A methionine lies on an exposed strand of the DUF493 domain-containing protein from Campylobacterota, a hydrophobic side chain among largely charged neighbors. Glutamates gather on one side of it, and a lysine and two arginines on the other. This surface is the target, and the binder is an antibody Fv with a heavy and a light chain.

The target sequence, which may be one domain of the protein: MGCNNRSAVVQMEEEYMTLIIEYKDKEDRAVICDEIGKVEEEFGVHPEVMHKRNPNGGGSFTIEFADEIYVHSRIPGEFIEKVLNDLEIEQCDER

The starting antibody: VH: EVQLVESGGGLIQPGGSLRLSCAASGLTVRRYAMSWVRQAPGKGLEWVSVILFSGETHYADSVKGRFTISRDNSKNTLYLQMNSLRAEDTAVYYCARSNKGLDSWGQGTLVTVSS VL: DIQMTQSPSSLSASVGDRVTITCQASQDVYSALNWYQQKPGKAPKLLIYDASKRFTGVPSRFSGSGSGTDFTFTISSLQPEDIATYYCQQTDNISYTFGQGTRLEIK

This is the structural model for those sequences.
Amino acid sequence: MGCNNRSAVVQMEEEYMTLIIEYKDKEDRAVICDEIGKVEEEFGVHPEVMHKRNPNGGGSFTIEFADEIYVHSRIPGEFIEKVLNDLEIEQCDER
Amino acid sequence: EVQLVESGGGLIQPGGSLRLSCAASGLTVRRYAMSWVRQAPGKGLEWVSVILFSGETHYADSVKGRFTISRDNSKNTLYLQMNSLRAEDTAVYYCARSNKGLDSWGQGTLVTVSS
Amino acid sequence: DIQMTQSPSSLSASVGDRVTITCQASQDVYSALNWYQQKPGKAPKLLIYDASKRFTGVPSRFSGSGSGTDFTFTISSLQPEDIATYYCQQTDNISYTFGQGTRLEIK
């Protein structure tokens, strides 16, 4: 099963966890942004979210669980799982 | 509480170099996107540079190739290395933390580039 | 870069007045827009993020609205301590550009 138009990478560091979602189509920006907002409200947490555009009309969202309250918490993993499941994204092995 | 203190500003001739420092307390600079924003005397705010959580860096076109943002996690300090300074770089330089916007700012350090 | 244009450049108003400042983006920035207050001689402070969300501790007289390219910042009842310059900033794309600022004075 190959990657779709949306892909994601999870980065695990000693002190924080990061989800990066990349998308190819401009229309996906609003869909991904709305999903992040929905899961934020569901979990009652508001990680830092940064967005940038790519020249080709796609872009990326970076979601960072850096606040100390997340250290040793299950919330970042559960948040990420919910977002990826709802957006139907699996981490792709493109290597 | 969160405190950001800039230093390293001063008077320099065109073509010179300065390194600005932003010492942080009450936050860990490694855990946040950190930015430099400048303000020329009597003018508006201009975004200069950001270092993201990942360590990825970005610059305004006006400073790209001349300025380098970095951090030293052991000192909990953000830096801005400014090379090949020009008169139009004269400004108060602020460091700021991104957390739902630029929610913590230092008080700024003045850089004056003049012959 | 995405250009951010504020209107008006300056205004004077009386205590108790409703004040409105607008910000227009040259491209769609969705809701990725922040508002800052800068009092004379001080660093800026974040007031509004994501177009309409008040930052912690910000008085309820401050509000923001809009999406896409047209955004509005409102002070519902102007107070003497609101003398400042106000800036919008888009955060949808790097470079995260600011508007030129709006200087607010009290009559």
């Amino acid at each position: 099963m190959g990657c779709n138009n949306r892909s994601a990478v999870v980065q695990m560091e000693e002190e924080y966890m990061t989800l990066i979602i990349e998308y190819k189509d401009k229309e996906d920006r609003a869909v991904i942004c709305d999903e992040i907002g929905k899961v934020e409200e569901e979990f009652g947490v508001h990680p830092e979210v940064m967005h940038k555009r790519n020249p080709n009309g796609g872009g990326s969202f970076t979601i960072e669980f850096a606040d100390e309250i997340y250290v040793h918490s299950r919330i970042p993993g559960e948040f990420i799982e919910k977002v990826l499941n709802d957006l139907e994204i699996e981490q792709c092995d493109e290597r | 509480e969160v405190q950001l203190v800039e230093s390293g500003g001063g008077l320099i001739q065109p073509g010179g170099s300065l390194r600005l420092s932003c010492a942080a307390s009450g936050l860990t600079v490694r855990r946040y996107a950190m930015s430099w924003v400048r303000q020329a005397p009597g003018k508006g705010l201009e975004w200069v540079s950001v270092i993201l959580f990942s360590g990825e860096t970005h610059y305004a076109d006006s400073v790209k190739g001349r300025f380098t943002i970095s951090r030293d996690n052991s000192k909990n300090t953000l830096y801005l290395q400014m090379n090949s300074l020009r008169a139009e770089d004269t400004a108060v330089y602020y460091c700021a933390r991104s957390n739902k916007g630029l929610d913590s700012w230092g008080q700024g350090t003045l850089v004056t580039v003049s012959s | 870069d995405i250009q951010m244009t504020q209107s008006p450049s300056s205004l004077s108003a009386s205590v108790g007045d409703r004040v409105t400042i607008t910000c227009q983006a040259s491209q769609d920035v969705y809701s990725a827009l922040n508002w800052y207050q800068q009092k004379p001689g001080k660093a800026p402070k974040l007031l509004i993020y994501d177009a309409s969300k008040r930052f912690t501790g910000v008085p309820s007289r401050f509000s923001g609205s809009g999406s896409g390219t047209d955004f509005t910042f409102t002070i519902s009842s102007l107070q003497p301590e609101d003398i400042a310059t106000y800036y919008c900033q888009q955060t949808d794309n790097i470079s995260y550009t600011f508007g030129q600022g709006t200087r607010l004075e009290i009559k």

All structures and effects on binding described here are predicted by computation, and none is measured in a laboratory. Residues are numbered sequentially along each chain, without an antibody numbering scheme.

In the starting model, heavy Ala33, heavy Phe53 and light Tyr96 surround that methionine, target Met50, while light Asp92 pairs with target Arg29 and Arg53. Each candidate is built on the best design so far, called the template, and is compared with it.

The first candidate has tyrosine in place of heavy His58, a CDR-H2 residue that only grazes target Lys52. Predicted affinity is about the same. The larger ring rests against Lys52, but heavy Phe53 shifts from target Glu48 and Met50 toward Tyr16, so gains and losses may cancel. The template keeps its histidine.

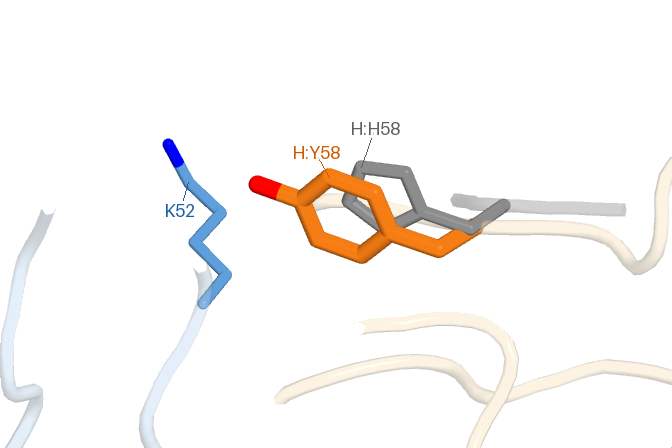
Tyrosine in place of heavy His58 near target Lys52, with the old side chain in gray, the new one in orange and the target's in blue. Throughout, dashed lines are the polar contacts of just the one model drawn; a bond that most other predictions lack is treated as absent in the text.

Next comes valine in place of light Ala32, which sits in CDR-L1 just within reach of target Arg29. The substitution is predicted to impair binding and is dropped. The complex cannot be modelled reliably, so crowding by the branched side chain is only a possibility.

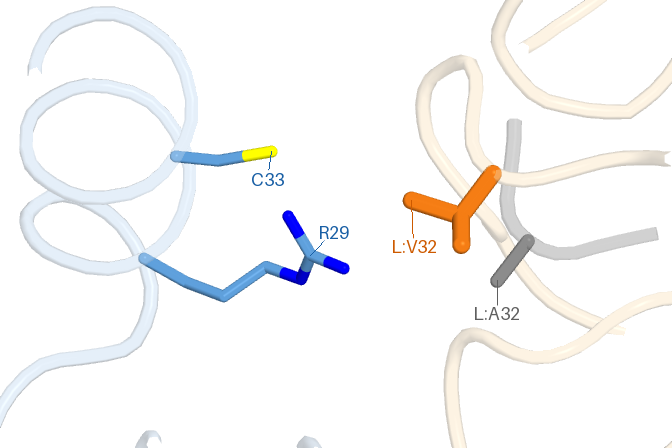
Valine in place of light Ala32, with target Arg29 and Cys33.

Another candidate combines threonine in place of heavy Ser98 with lysine in place of light Tyr96. The serine, in CDR-H3, hydrogen-bonds to target Glu48. The tyrosine, in CDR-L3, lies against target Met50 and bonds to the backbone of His51. Predicted affinity is lower, and the template stands. No dependable structure emerges. Lysine may be a poor partner for methionine, but either substitution could be responsible.

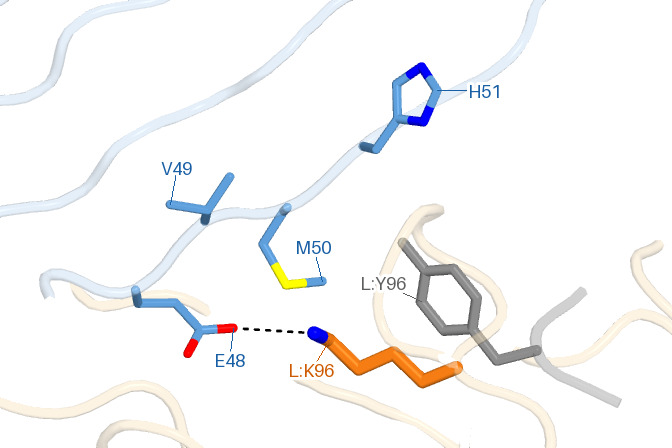
Lysine in place of light Tyr96, with target Glu48, Val49, Met50 and His51.

Aspartate in place of light Asn93 adds a charge to a CDR-L3 residue that leans on target Arg53 and hydrogen-bonds to its backbone. Predicted binding hardly changes, and asparagine stays. Aspartate, nearly identical in shape, keeps both contacts but forms no salt bridge with the arginine, which may be why the charge adds nothing.

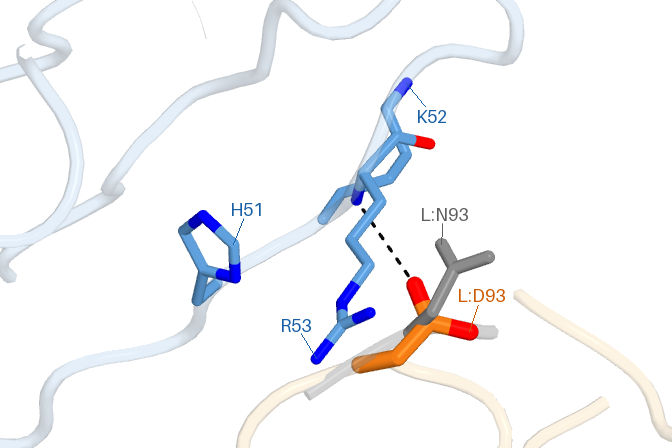
Aspartate in place of light Asn93, with target His51, Lys52 and Arg53.

One position earlier comes the reverse exchange, asparagine in place of light Asp92. This aspartate forms salt bridges with target Arg29 and Arg53 and hydrogen bonds with His51. The candidate has lower predicted affinity and is set aside. Its placement on the target is uncertain, but a neutral amide cannot form salt bridges, so the missing charge is the likely cause.

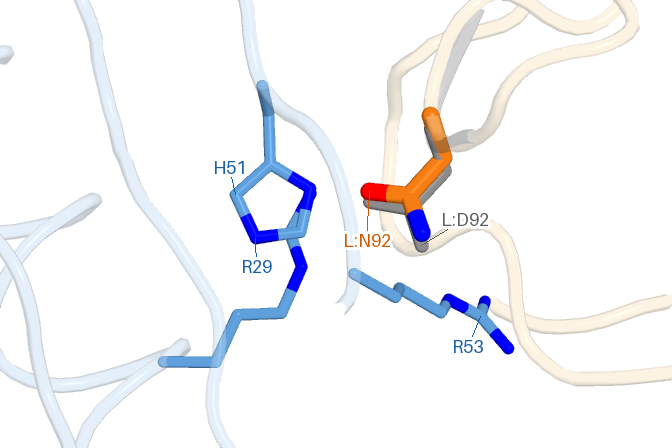
Asparagine in place of light Asp92, laid onto the template's pose, with target Arg29, His51 and Arg53.

Valine in place of heavy Glu56 is tried together with tryptophan in place of light Tyr96. The glutamate, in CDR-H2, forms a salt bridge with target Lys52, and the tyrosine meets target Met50 and His51. Together they leave predicted affinity about level, and neither is kept. There is no trustworthy model to explain this. Perhaps the salt bridge is dispensable and another aromatic ring serves at light position 96, or perhaps opposing effects cancel.

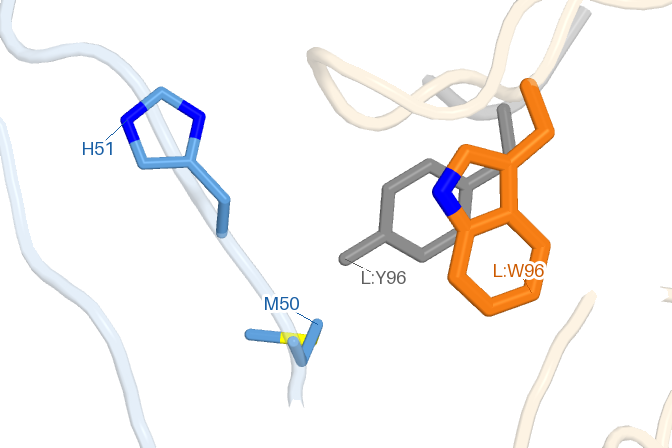
Tryptophan in place of light Tyr96, with target Met50 and His51.

The next candidate has isoleucine in place of heavy Phe53, whose ring extends from CDR-H2 across target Glu48, Met50, Thr62 and Glu64. The substitution is predicted to improve binding greatly, and this candidate becomes the template. Isoleucine settles against target Tyr16, Glu64 and Ala66, and its backbone hydrogen-bonds to Glu64. Heavy Arg30 and Arg31 gain salt bridges to target Glu15 and Glu68, respectively, while heavy Ala33 leaves Met50 and heavy Glu56 loses its bridge to Lys52. The smaller, branched side chain probably lets the heavy loops sit better against the acidic side of the site.

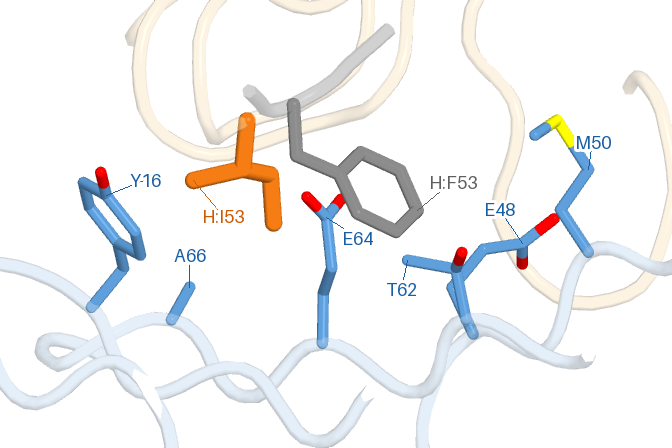
Isoleucine in place of heavy Phe53, with target Tyr16, Glu48, Met50, Thr62, Glu64 and Ala66.

In CDR-H1, serine in place of heavy Arg31 is paired with aspartate in place of heavy Tyr32. The arginine forms a salt bridge with target Glu68, which the tyrosine merely brushes. Predicted affinity falls, and both are discarded. Serine makes only faint contact with target Ala66 and Asp67, aspartate finds no lasting partner, and heavy Ser98 loses its bond to target Glu48. Removing a positive charge and adding a negative one plausibly suits this acidic surface poorly, though the two effects cannot be separated.

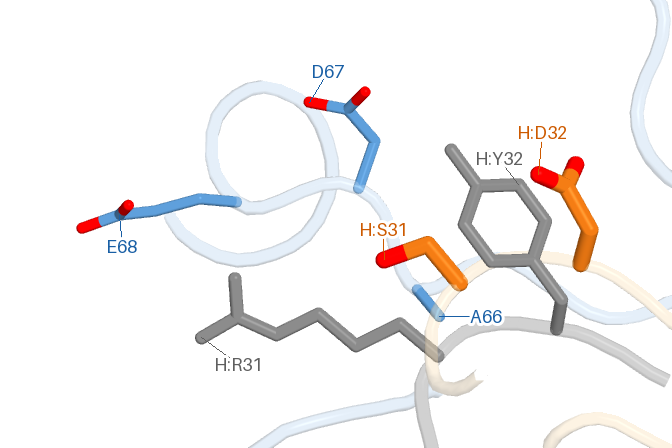
Serine in place of heavy Arg31 and aspartate in place of heavy Tyr32, with target Ala66, Asp67 and Glu68.

Glutamate in place of light Ile94 alters a CDR-L3 side chain that rests on target Met50 and Lys52. This is predicted to impair binding severely, so isoleucine remains. The modelled complex is too uncertain to show new contacts. A reasonable inference is that losing hydrophobic packing and burying a carboxylate beside methionine outweigh any attraction to the lysine.

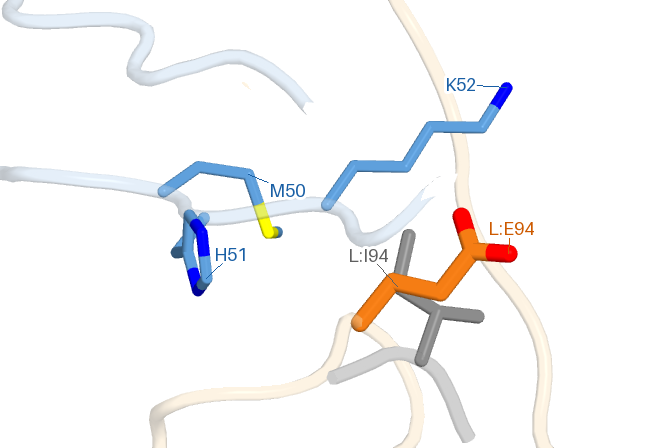
Glutamate in place of light Ile94, with target Met50, His51 and Lys52.

Tyrosine in place of heavy His58 now recurs, in a template where the histidine touches target Met50. Predicted affinity is higher, and the substitution is carried forward. Tyrosine spans both Met50 and Lys52, its broad ring suiting methionine and the hydrocarbon stem of lysine. The same substitution made no clear difference earlier, so its value appears to depend on the arrangement that heavy Ile53 brings.

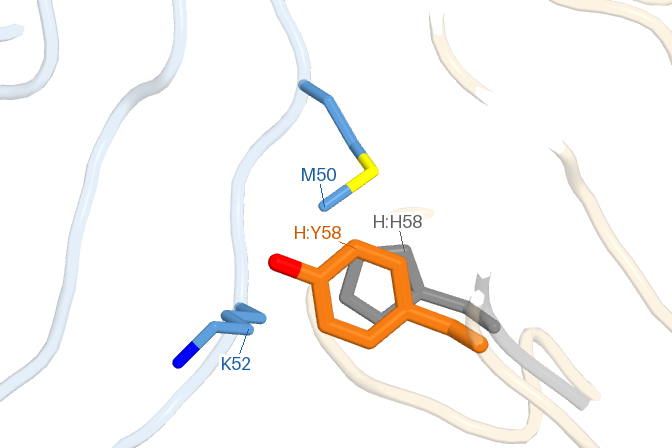
Tyrosine in place of heavy His58, with target Met50 and Lys52.

The following candidate carries histidine in place of heavy Tyr32 and asparagine in place of heavy Ser54. The tyrosine has no persistent contact, while the serine, in CDR-H2, touches target Tyr16 and hydrogen-bonds to Glu64. The pair is predicted to improve binding, and both enter the template. Heavy His32 bonds to target Glu48. Heavy Asn54 reaches target Gln11, lies against Tyr16 and Glu64, and keeps the backbone bond to Glu64. Target Glu48 also trades its bonds with heavy Ser98 and Lys100 for one with the backbone of heavy Ala33, and Lys100 regains a salt bridge to target Glu40. Better matched polar contacts may explain the gain, but neither substitution can be credited alone.

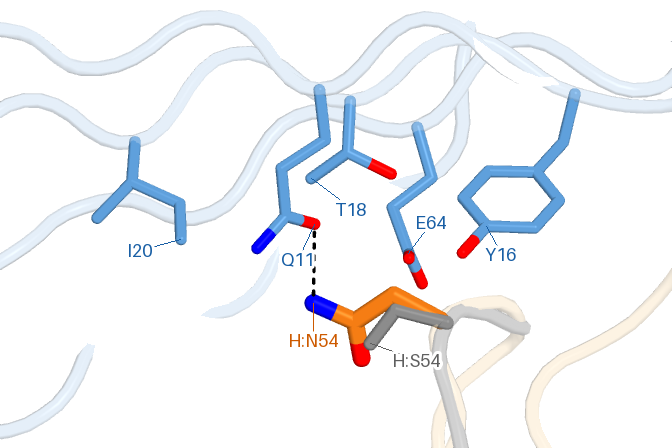
Asparagine in place of heavy Ser54, with target Gln11, Tyr16, Thr18, Ile20 and Glu64.

Serine in place of light Asn93 shortens the residue that touches target Arg53 and bonds to its backbone. Predicted affinity is essentially unchanged, and the template stays. Serine still touches Arg53 but loses the hydrogen bond, while heavy Val50 picks up contact with target Met50. The bond may be worth little, or its loss may be offset.

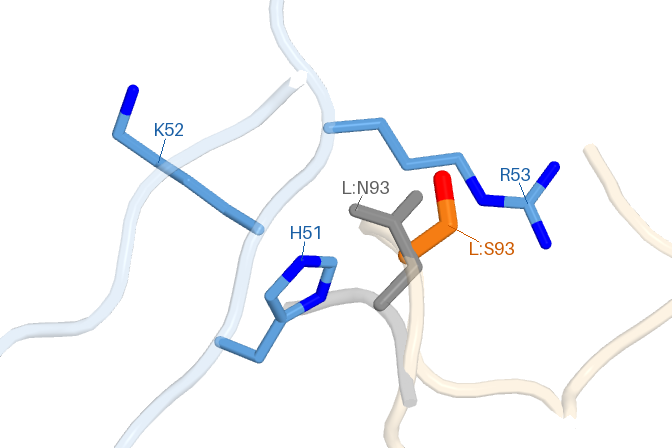
Serine in place of light Asn93, with target His51, Lys52 and Arg53.

Aspartate in place of heavy Asn54 comes with arginine in place of heavy Asn99. The former asparagine engages target Gln11, Tyr16 and Glu64, and the latter, in CDR-H3, just reaches target Glu48. Predicted affinity is far lower, and neither is retained. Arginine lies against Glu48, but aspartate holds no stable contact. Heavy Arg31 also loses its bond to the backbone of target Glu15, and heavy Leu52 parts from target Thr62. Repulsion between the aspartate and target Glu64 is a plausible cause, although the bulky arginine may contribute.

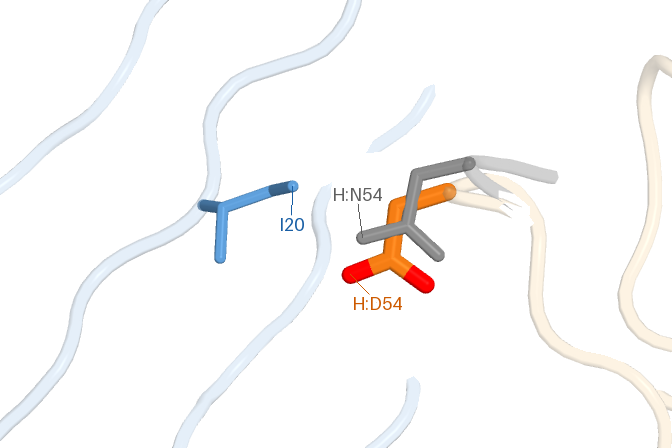
Aspartate in place of heavy Asn54, with the template laid onto the candidate's pose and target Ile20 drawn.

Tyrosine in place of heavy Lys100 changes the CDR-H3 residue that forms a salt bridge with target Glu40. The effect on predicted binding is negligible, and lysine is kept. The ring lies against target His46 instead, so new packing may compensate for the lost charge pair.

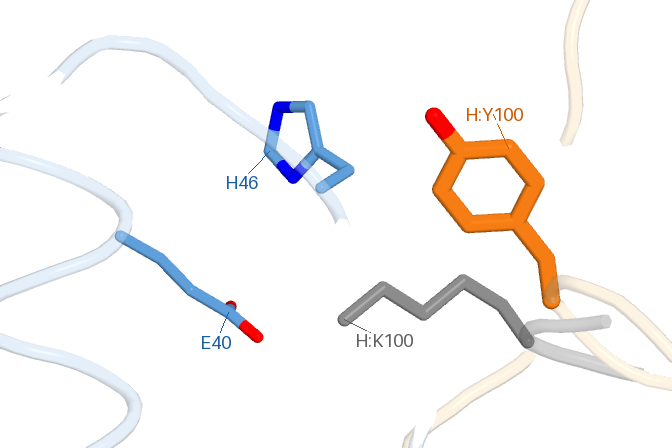
Tyrosine in place of heavy Lys100, with target Glu40 and His46.

In CDR-L1, isoleucine in place of light Val29 enlarges a residue that skims target Arg29 and Arg53. Predicted affinity holds steady, and valine stays. Isoleucine makes only glancing contact with Arg53, suggesting that its extra carbon adds little to the interface.

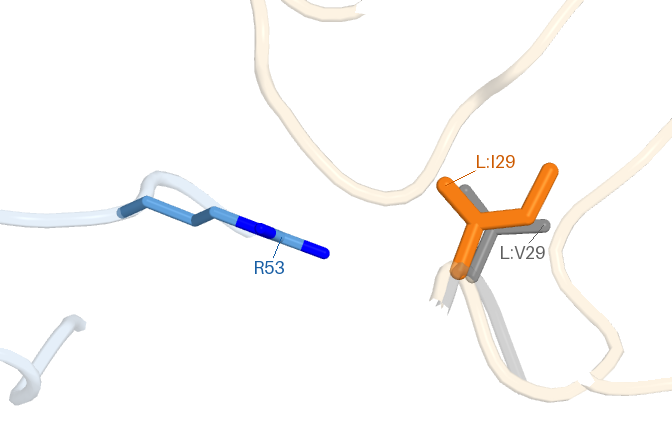
Isoleucine in place of light Val29, with target Arg53.

Glutamate in place of light Asp28 lengthens the adjacent residue, whose backbone hydrogen-bonds to target Arg53. Binding is predicted to be much the same, and the substitution is not adopted. The bond persists, probably because it does not involve the side chain.

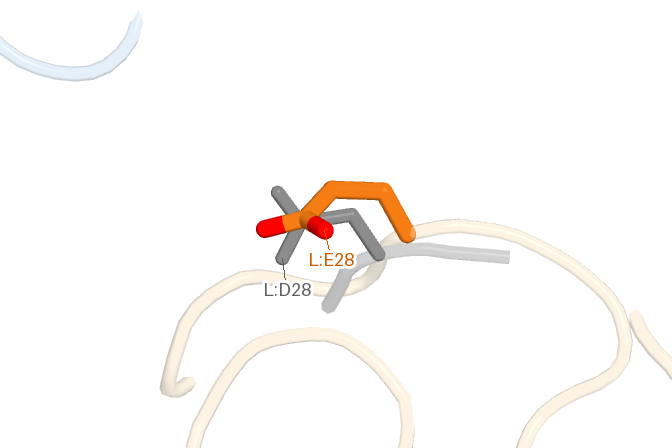
Glutamate in place of light Asp28, with no target residue close enough to draw.

The best design overall has histidine in place of Tyr32, isoleucine in place of Phe53, asparagine in place of Ser54 and tyrosine in place of His58, all in the heavy chain. Its predicted affinity is far higher than that of the starting antibody, and its interface is modelled with confidence.

Its sequence: VH: EVQLVESGGGLIQPGGSLRLSCAASGLTVRRHAMSWVRQAPGKGLEWVSVILINGETYYADSVKGRFTISRDNSKNTLYLQMNSLRAEDTAVYYCARSNKGLDSWGQGTLVTVSS VL: DIQMTQSPSSLSASVGDRVTITCQASQDVYSALNWYQQKPGKAPKLLIYDASKRFTGVPSRFSGSGSGTDFTFTISSLQPEDIATYYCQQTDNISYTFGQGTRLEIK

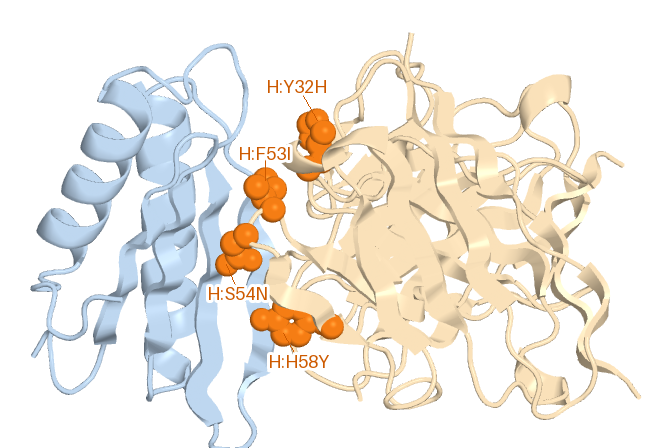
The whole final complex, with the target in pale blue, the antibody in pale orange and the side chains that differ from the start as orange spheres.

The predictions favor a binder that matches three parts of this target. At the center, target Met50 and Lys52 call for hydrophobic or aromatic cover, supplied by light Ile94 and heavy Tyr58. On the basic side, target Arg29 and Arg53 favor a carboxylate at light position 92. On the acidic side, the largest predicted gain comes from isoleucine at heavy position 53, fitted against target Tyr16, Glu64 and Ala66. Around it, heavy Arg30 and Arg31 answer target Glu15 and Glu68, and heavy His32 and Asn54, favored as a pair, offer hydrogen bonds to target Glu48 and Gln11.

The predictions argue against glutamate at light position 94, loss of the charge at light 92 and valine at light 32. With less certainty, because the substitutions came in pairs, they also disfavor making the heavy loops more negative at positions 31, 32 and 54, or placing lysine at light 96. Light positions 28, 29 and 93 and heavy position 100 accept the alternatives tried with little predicted effect.